Mutating a minibinder against dihydrofolate reductase

Target, dihydrofolate reductase: MHSRGSIGMIEYSIIVAAADNLAIGKENSMPWHVPEDLKLFKRRTIGNIIIMGRKTFDSIGRALPDRRTIVITSTPEKFNAVHSADNLLAVDSLAAALEVAAKTAGKQIYVAGGASIYAQAIEGASKLYLSRIPGDFEGDTYFPDFRDGSWNLESSEQHSGFILEVYLKKQ

Starting binder: MKDLEDMSLDELGREFSQYAQAPSMKKYSRKLRLYHLAGNFPPEEEEALRQEVIAAIRKVKAAQ

Predicted starting complex, target first:
């Protein structure tokens, strides 16, 4: 007997830094530099699994050490032929990325963007780590409007340069 | 006032934040992001980045 289907058993979280208006980028860059948020991202992801889109991977520039990165791209074979790092793998869908990630027991799974990947991931995510950057920023890429009653704010914590908000998906 | 040459890369990152929106600073934002995300940044790359950020901040300050 299967409740919520087989894929509904894969737990994963979203990590995002977004302005008050949910902007996450403009012209392929971030409009802010918040070192403490980047250090927090590292602390959460070390020893775990990151799923991201190709553009987000390209903006970082290489596989981050000490954590596994799964890149979603329409051309995974081309990506994998060029990138041979042991902790880096490309697949062609979020579902494929989640299946690969779930094979490693005891690891947390974090979806780290970009906008199209967030849009696909938000319905199935159990937790949202939002680093909210105060202010409205003019952007061309946005995080999905998640303030539709689907999420409960679990905690809010002031940090240097951002407010960390943790949301849990409503049951 | 602490001289830029005496700042660690972490301190320079905080100093850099006030200039990060300028278009000429985008490539340094990317490099600093990698530095903070990676955790095991090679020492020679760290020093090179530190010098680049110092020069970039000085150039922006001189233009003000």
């Amino acid at each position: 007997m299967h409740s919520r289907g087989s894929i509904g058993m894969i737990e994963y979280s979203i990590i995002v830094a977004a302005a008050d208006n949910l902007a996450i980028g403009k012209e392929n860059s971030m409009p802010w530099h918040v070192p403490e948020d980047l250090k927090l991202f590292k602390r959460r992801t070390i020893g775990n699994i990151i799923i991201m889109g190709r553009k987000t991977f390209d903006s970082i520039g290489r596989a981050l050490p000490d954590r596994r990165t799964i890149v979603i791209t329409s051309t995974p074979e081309k990506f994998n032929a060029v990138h041979s790092a042991d902790n880096l793998l490309a697949v062609d869908s979020l579902a494929a990325a989640l299946e690969v990630a779930a094979k490693t027991a005891g690891k947390q799974i974090y979806v780290a963007g970009g906008a199209s990947i967030y849009a696909q991931a938000i319905e199935g995510a159990s937790k949202l780590y939002l680093s909210r950057i105060p202010g409205d920023f003019e952007g061309d890429t946005y995080f999905p409007d998640f303030r539709d009653g689907s999420w409960n704010l679990e905690s809010s914590e002031q940090h240097s340069g951002f407010i960390l908000e943790v949301y849990l998906k409503k049951q | 006032m602490k001289d830029l040459e005496d700042m660690s890369l972490d301190e320079l990152g905080r100093e850099f934040s006030q200039y990060a929106q300028a278009p000429s600073m985008k490539k340094y934002s990317r490099k600093l992001r990698l530095y903070h995300l990676a955790g095991n940044f090679p020492p020679e790359e760290e020093e090179a980045l530190r010098q680049e950020v110092i020069a970039a901040i000085r150039k922006v300050k001189a233009a003000q």

All structures and effects on binding described here were computed, and none were measured in a lab.

1. The first candidate carried A38K. The binder's loop residue Ala38 sat against the target's Pro65, and its backbone hydrogen-bonded to Arg67. Following A38K, the binder was predicted to bind more weakly, so the starting sequence remained the working design. No reliable pose emerged, but a long, charged lysine may have fitted this spot poorly.

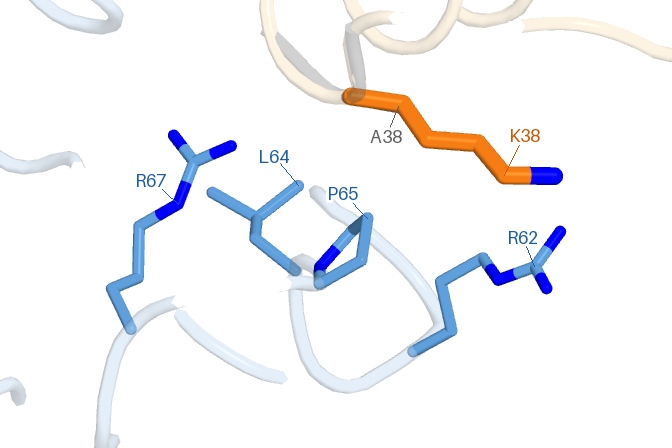
A38K near the target's Pro65 and Arg67, with the old side chain gray, the new one orange and target residues blue. In every panel, a dashed line is a polar contact in that particular model; the description keeps to bonds found in a majority of the models.

2. R14Y replaced an arginine in the binder's first helix that lay close to the target's Lys39, also positive. Predicted binding went up sharply, and this became the working design. Tyr14 rested against the target's Pro35 and hydrogen-bonded to Glu36 and Lys39, while the binder's Ala20 gained contact with His33. The mutation probably both relieved charge repulsion and supplied a ring to cover the proline.

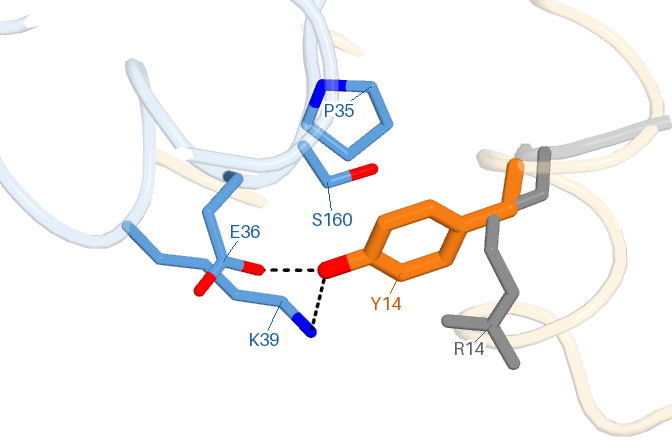
R14Y with the target's Pro35, Glu36 and Lys39.

3. This candidate combined D10Q and L37K. The binder's Asp10 had a salt bridge to the target's Lys39, while Leu37, in the second helix, nestled among the target's Leu38, Phe41 and Leu64. Predicted binding was far weaker than in the working design, and both mutations were dropped. There was no trustworthy pose. Losing the salt bridge or pushing a charge into a hydrophobic patch could each explain it.

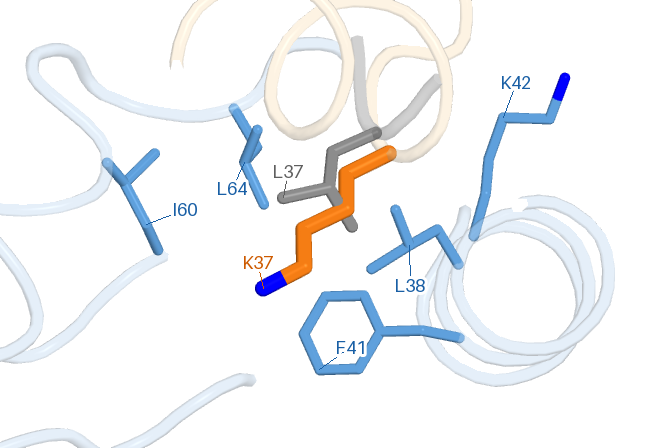
L37K with the target's Leu38, Phe41 and Leu64.

4. K26R changed a second-helix lysine that lay against the target's Ser29. Swapped into the working design, it left predicted binding about the same and was not kept. Arg26 only grazed the target's Glu27 and Ser29, so it apparently offered little beyond the charge already there.

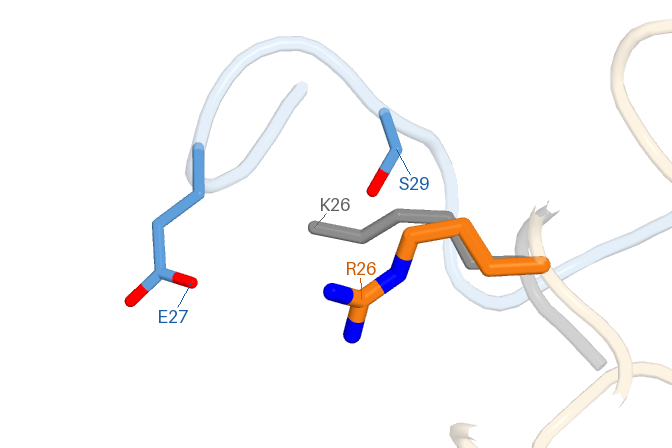
K26R beside the target's Glu27 and Ser29.

5. R30N came with L37D. In the starting complex, the binder's Arg30 hydrogen-bonded to the backbone of the target's Asp58 and Ser59, and Leu37 occupied the hydrophobic patch. The predicted effect was much weaker binding, and the working design stayed unchanged. The pose could not be determined with confidence. Burying aspartate is generally costly, which fits the lysine result at position 37, though neither was tested alone and the shorter Asn30 may also have hurt.

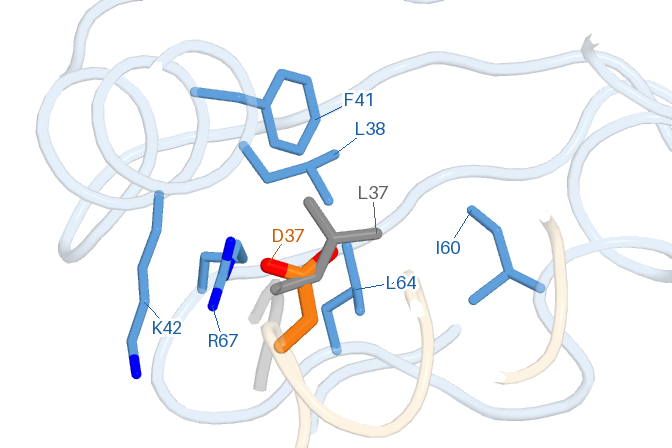
L37D with the target's Leu38, Phe41, Ile60 and Leu64.

6. Next came H36Y with G39N. The binder's His36, in the second helix, touched the target's Pro35 and Leu38, while Gly39 in the following loop just brushed Lys42. With these mutations the binder was predicted to bind more strongly, and both entered the working design. Tyr36 kept the histidine's partners and also reached the target's His33 and Lys39. Asn39 met Ile46 and hydrogen-bonded to Asp66, and the binder's Gln21 picked up Pro31. Broader coverage probably helped, but this candidate could not apportion the credit.

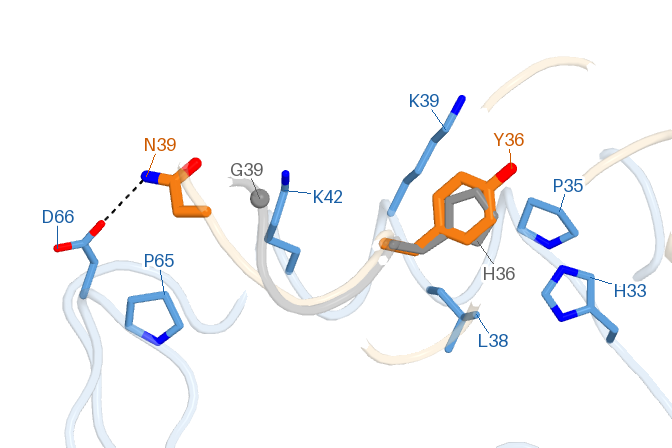
H36Y and G39N with the target's His33, Pro35, Leu38, Lys39 and Asp66.

7. K26R returned alongside L37I. The binder's Lys26 now only skimmed the target's Glu27 and Ser29, while Leu37 still contacted Leu38, Phe41 and Leu64. Computed binding went up relative to the working design, and both mutations were carried forward. Arg26 formed a salt bridge with Glu27 and lay against Ser29. Ile37 added the target's Ile60 to the leucine's contacts and retained a backbone hydrogen bond to Arg67, although the binder's Ala38 lost Pro65. The earlier neutral result for K26R points toward a better fit by isoleucine, but that test used a different background.

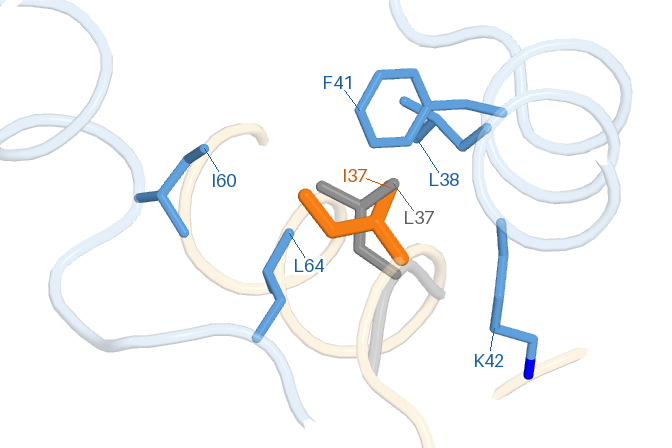
L37I among the target's Leu38, Phe41, Ile60 and Leu64.

8. F16R replaced a first-helix phenylalanine that leaned on the target's His33. In this variant, modelled binding was far weaker than in the working design, so Phe16 stayed. Arg16 still touched His33, and the binder's Ala38 regained Pro65. However, the binder's Gly13 and Ser17 lost their hydrogen bonds to His33, as did Ala38 to the target's Lys42. The aromatic ring may have held the helix in register in a way flexible arginine could not.

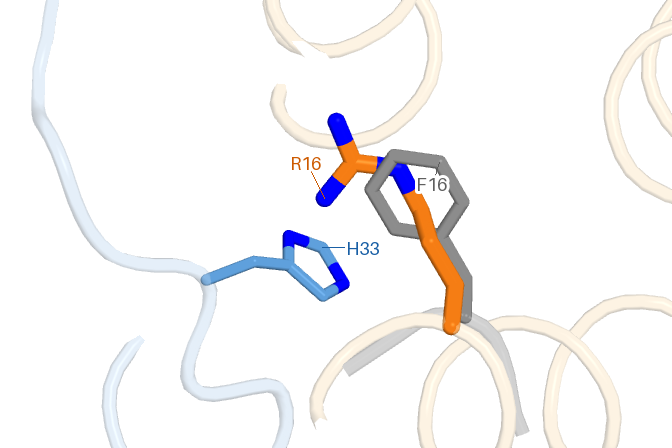
F16R beside the target's His33.

9. Y36Q altered the binder tyrosine spanning the target's His33, Pro35, Leu38 and Lys39. Introduced into the working design, it impaired predicted binding and was discarded. Gln36 reached only Leu38 and Lys39, and the binder's Gly13 lost its hydrogen bond to His33. This largely nonpolar surface seemed to prefer a broad ring.

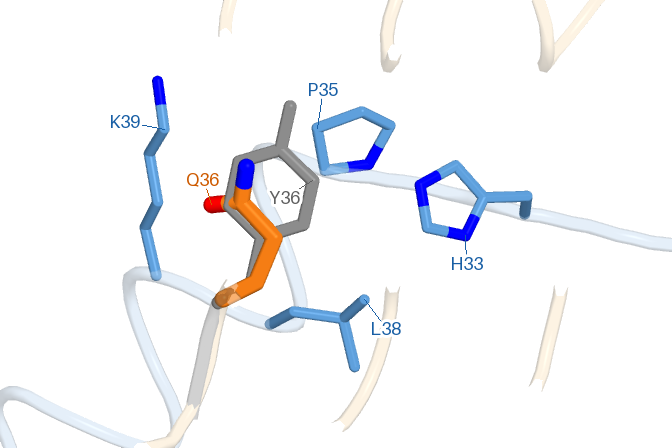
Y36Q with the target's His33, Pro35, Leu38 and Lys39.

10. S29L was paired with R30K, both in the second helix. The binder's Ser29 hardly touched the target's His33, and Arg30 by now had only glancing contact with the target's Asn28, Ser29 and Ser59. The predicted effect was weaker binding, and neither was kept. Leu29 settled against His33 and Lys30 against Ser59, but the binder's Arg26 lost both its Glu27 salt bridge and its contact with the target's Ser29. That loss may have outweighed the gains, whichever mutation caused it.

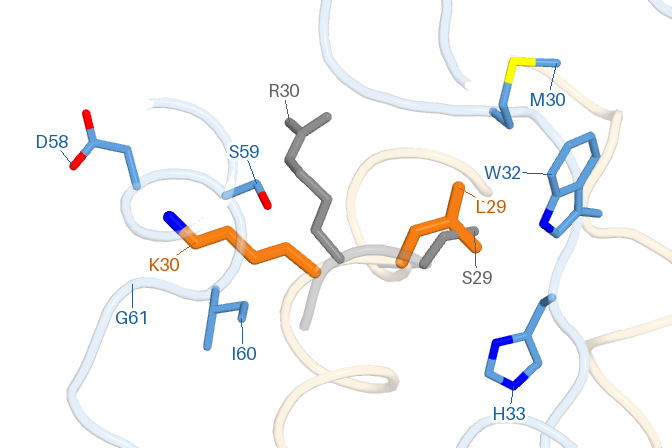
S29L and R30K near the target's Trp32, His33 and Ser59.

11. S29K changed the same binder serine, at the fringe of the target's His33, on its own. Afterward the binder was predicted to bind about as strongly as before, and the working design kept serine. Lys29 contacted His33 and hydrogen-bonded to the backbone of the target's Met30, while the binder's Ala20 lost Trp32 and His33. The gains and losses plausibly cancelled.

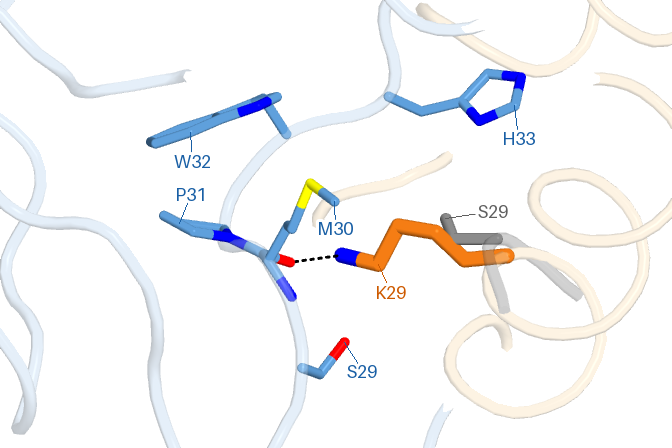
S29K with the target's Met30, Trp32 and His33.

12. G13H added a side chain where the binder's first helix made a backbone hydrogen bond to the target's His33. Predicted binding fell steeply against the working design, so glycine stayed. His13 touched the target's His33 and Pro35, and both it and the binder's Ser29 hydrogen-bonded to His33. Yet Tyr14 lost Pro35 and its hydrogen bond to Lys39, and Ser17 lost its bond to the His33 backbone. The added bulk probably displaced these better-placed neighbors.

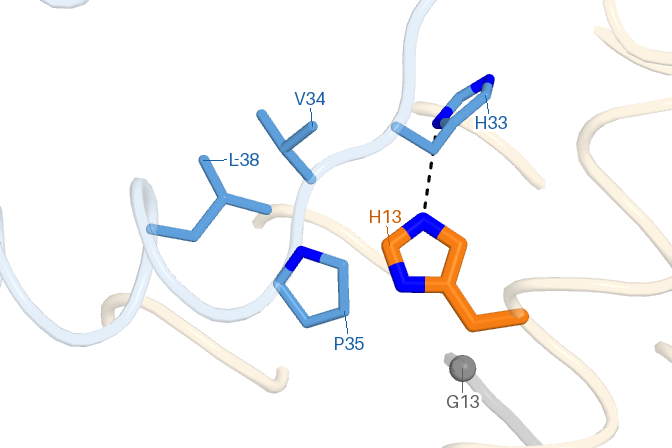
G13H with the target's His33, Val34 and Pro35.

13. E45T changed a glutamate in the binder's third helix that formed a salt bridge with the target's Arg62. The variant's predicted binding was weaker than the working design's, and it was set aside. Thr45, shorter and uncharged, found no lasting partner. The first helix also shifted its contacts: Asp10 gained the target's Pro35 and Tyr14 gained Val34 and Ser160, but Tyr14 lost its bond to Lys39, and Gly13 and Ala20 lost His33. The salt bridge may have helped orient the whole binder.

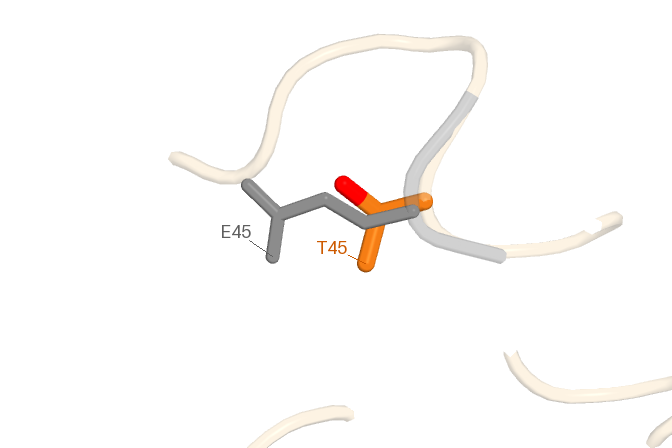
E45T, with the old binder overlaid on the new pose and no target residue near enough to draw.

14. This candidate combined A20N and N40P. The binder's Ala20, at the end of the first helix, fitted against the target's Trp32 and His33, while Asn40 in the loop scarcely reached Asp66. Placed in the working design, the pair badly impaired predicted binding and was dropped. Asn20 kept only His33, and Pro40 met the target's Pro65. The binder's Arg26 lost Glu27 and Ser29, and Ala38 lost its backbone bond to Lys42. Either a larger polar group beside the tryptophan or a stiffened loop could have been responsible.

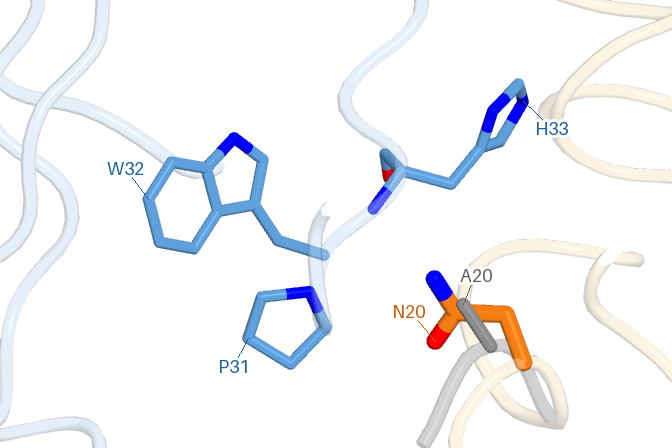
A20N with the target's Pro31, Trp32 and His33.

15. L34E replaced a second-helix leucine lying along the target's Arg62. The computed effect was weaker binding, so the working design retained leucine. Glu34 kept that contact and added a salt bridge to Arg62, so the contacts alone did not explain the result. Perhaps the cost of stripping water from the carboxylate exceeded the benefit, with the binder's Glu45 already pairing with that arginine.

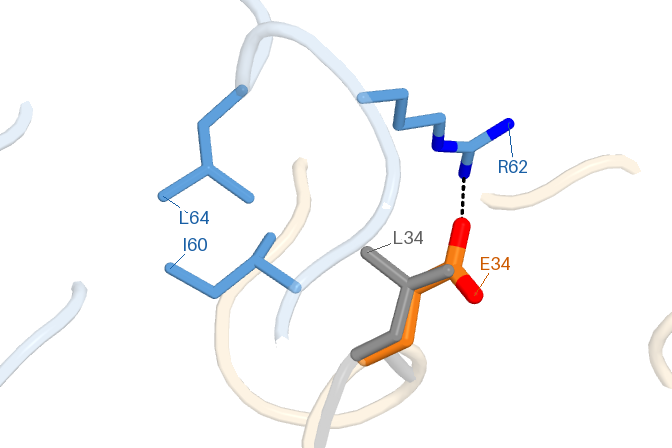
L34E with the target's Ile60, Arg62 and Leu64.

16. S29K was combined with N39G. The binder's Ser29 lay just within reach of the target's His33, while Asn39 touched Ile46 and hydrogen-bonded to Asp66. With both mutations, predicted binding was about as strong as before, and the working design stood. Lys29 again met the target's Met30 and His33, whereas Gly39 only grazed Lys42 and Pro65. The binder's Ala20 lost Trp32, and Ala38 lost its bond to Lys42. Since S29K alone was also neutral, Asn39 appeared dispensable, suggesting that Tyr36 supplied most of the gain in candidate 6.

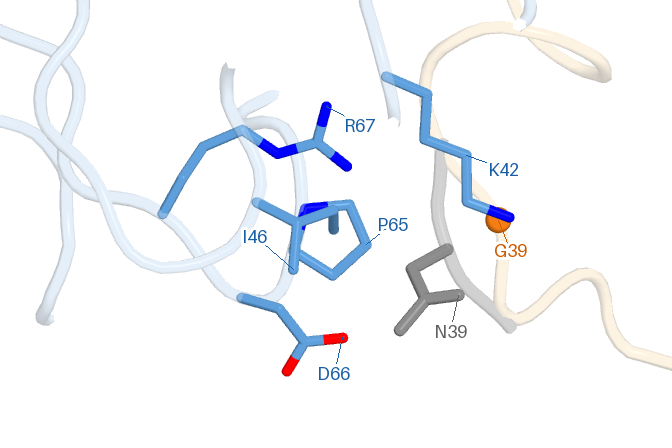
N39G near the target's Lys42, Ile46, Pro65 and Asp66.

The best design overall was candidate 7, carrying R14Y, K26R, H36Y, L37I and G39N. It had a confidently modelled interface and far stronger predicted binding than the start.

Final binder: MKDLEDMSLDELGYEFSQYAQAPSMRKYSRKLRLYYIANNFPPEEEEALRQEVIAAIRKVKAAQ

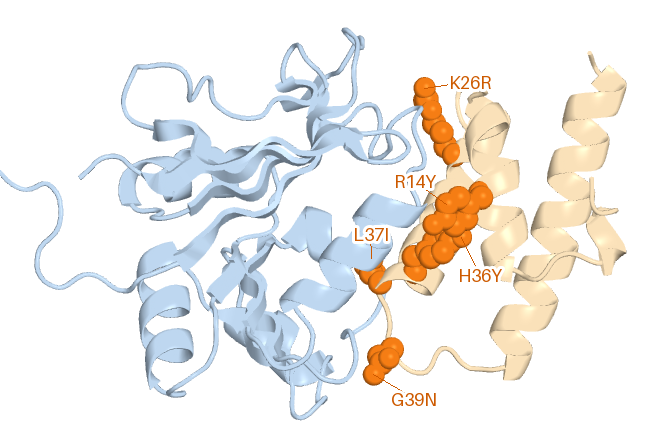
The whole final complex, with the target pale blue, the binder pale orange and side chains that differ from the start as orange spheres.

For this target, the predictions favored a binder that covered His33 through Lys39 with aromatic rings: Phe16 against His33, Tyr14 on Pro35 with hydrogen bonds to Glu36 and Lys39, and Tyr36 across the whole stretch. Close by, they favored keeping binder position 13 as glycine and, less certainly, position 20 small. Position 37 was best served by a branched hydrophobic side chain in the target's Leu38, Phe41, Ile60 and Leu64 patch, with the binder's nonpolar Leu34 and Ala38 nearby. Around that core, the preferred design paired the binder's Glu45, Asp10 and Arg26 with the target's Arg62, Lys39 and Glu27, respectively, though only Glu45 was tested by removing its charge alone. Binder positions 29 and 39 looked more tolerant.

The predictions argued against a positive charge at binder position 14, bulk at 13, giving up the rings at 16 or 36, and charged residues at 34, 38 and probably 37. New contacts tended not to help when they came at the expense of established ones.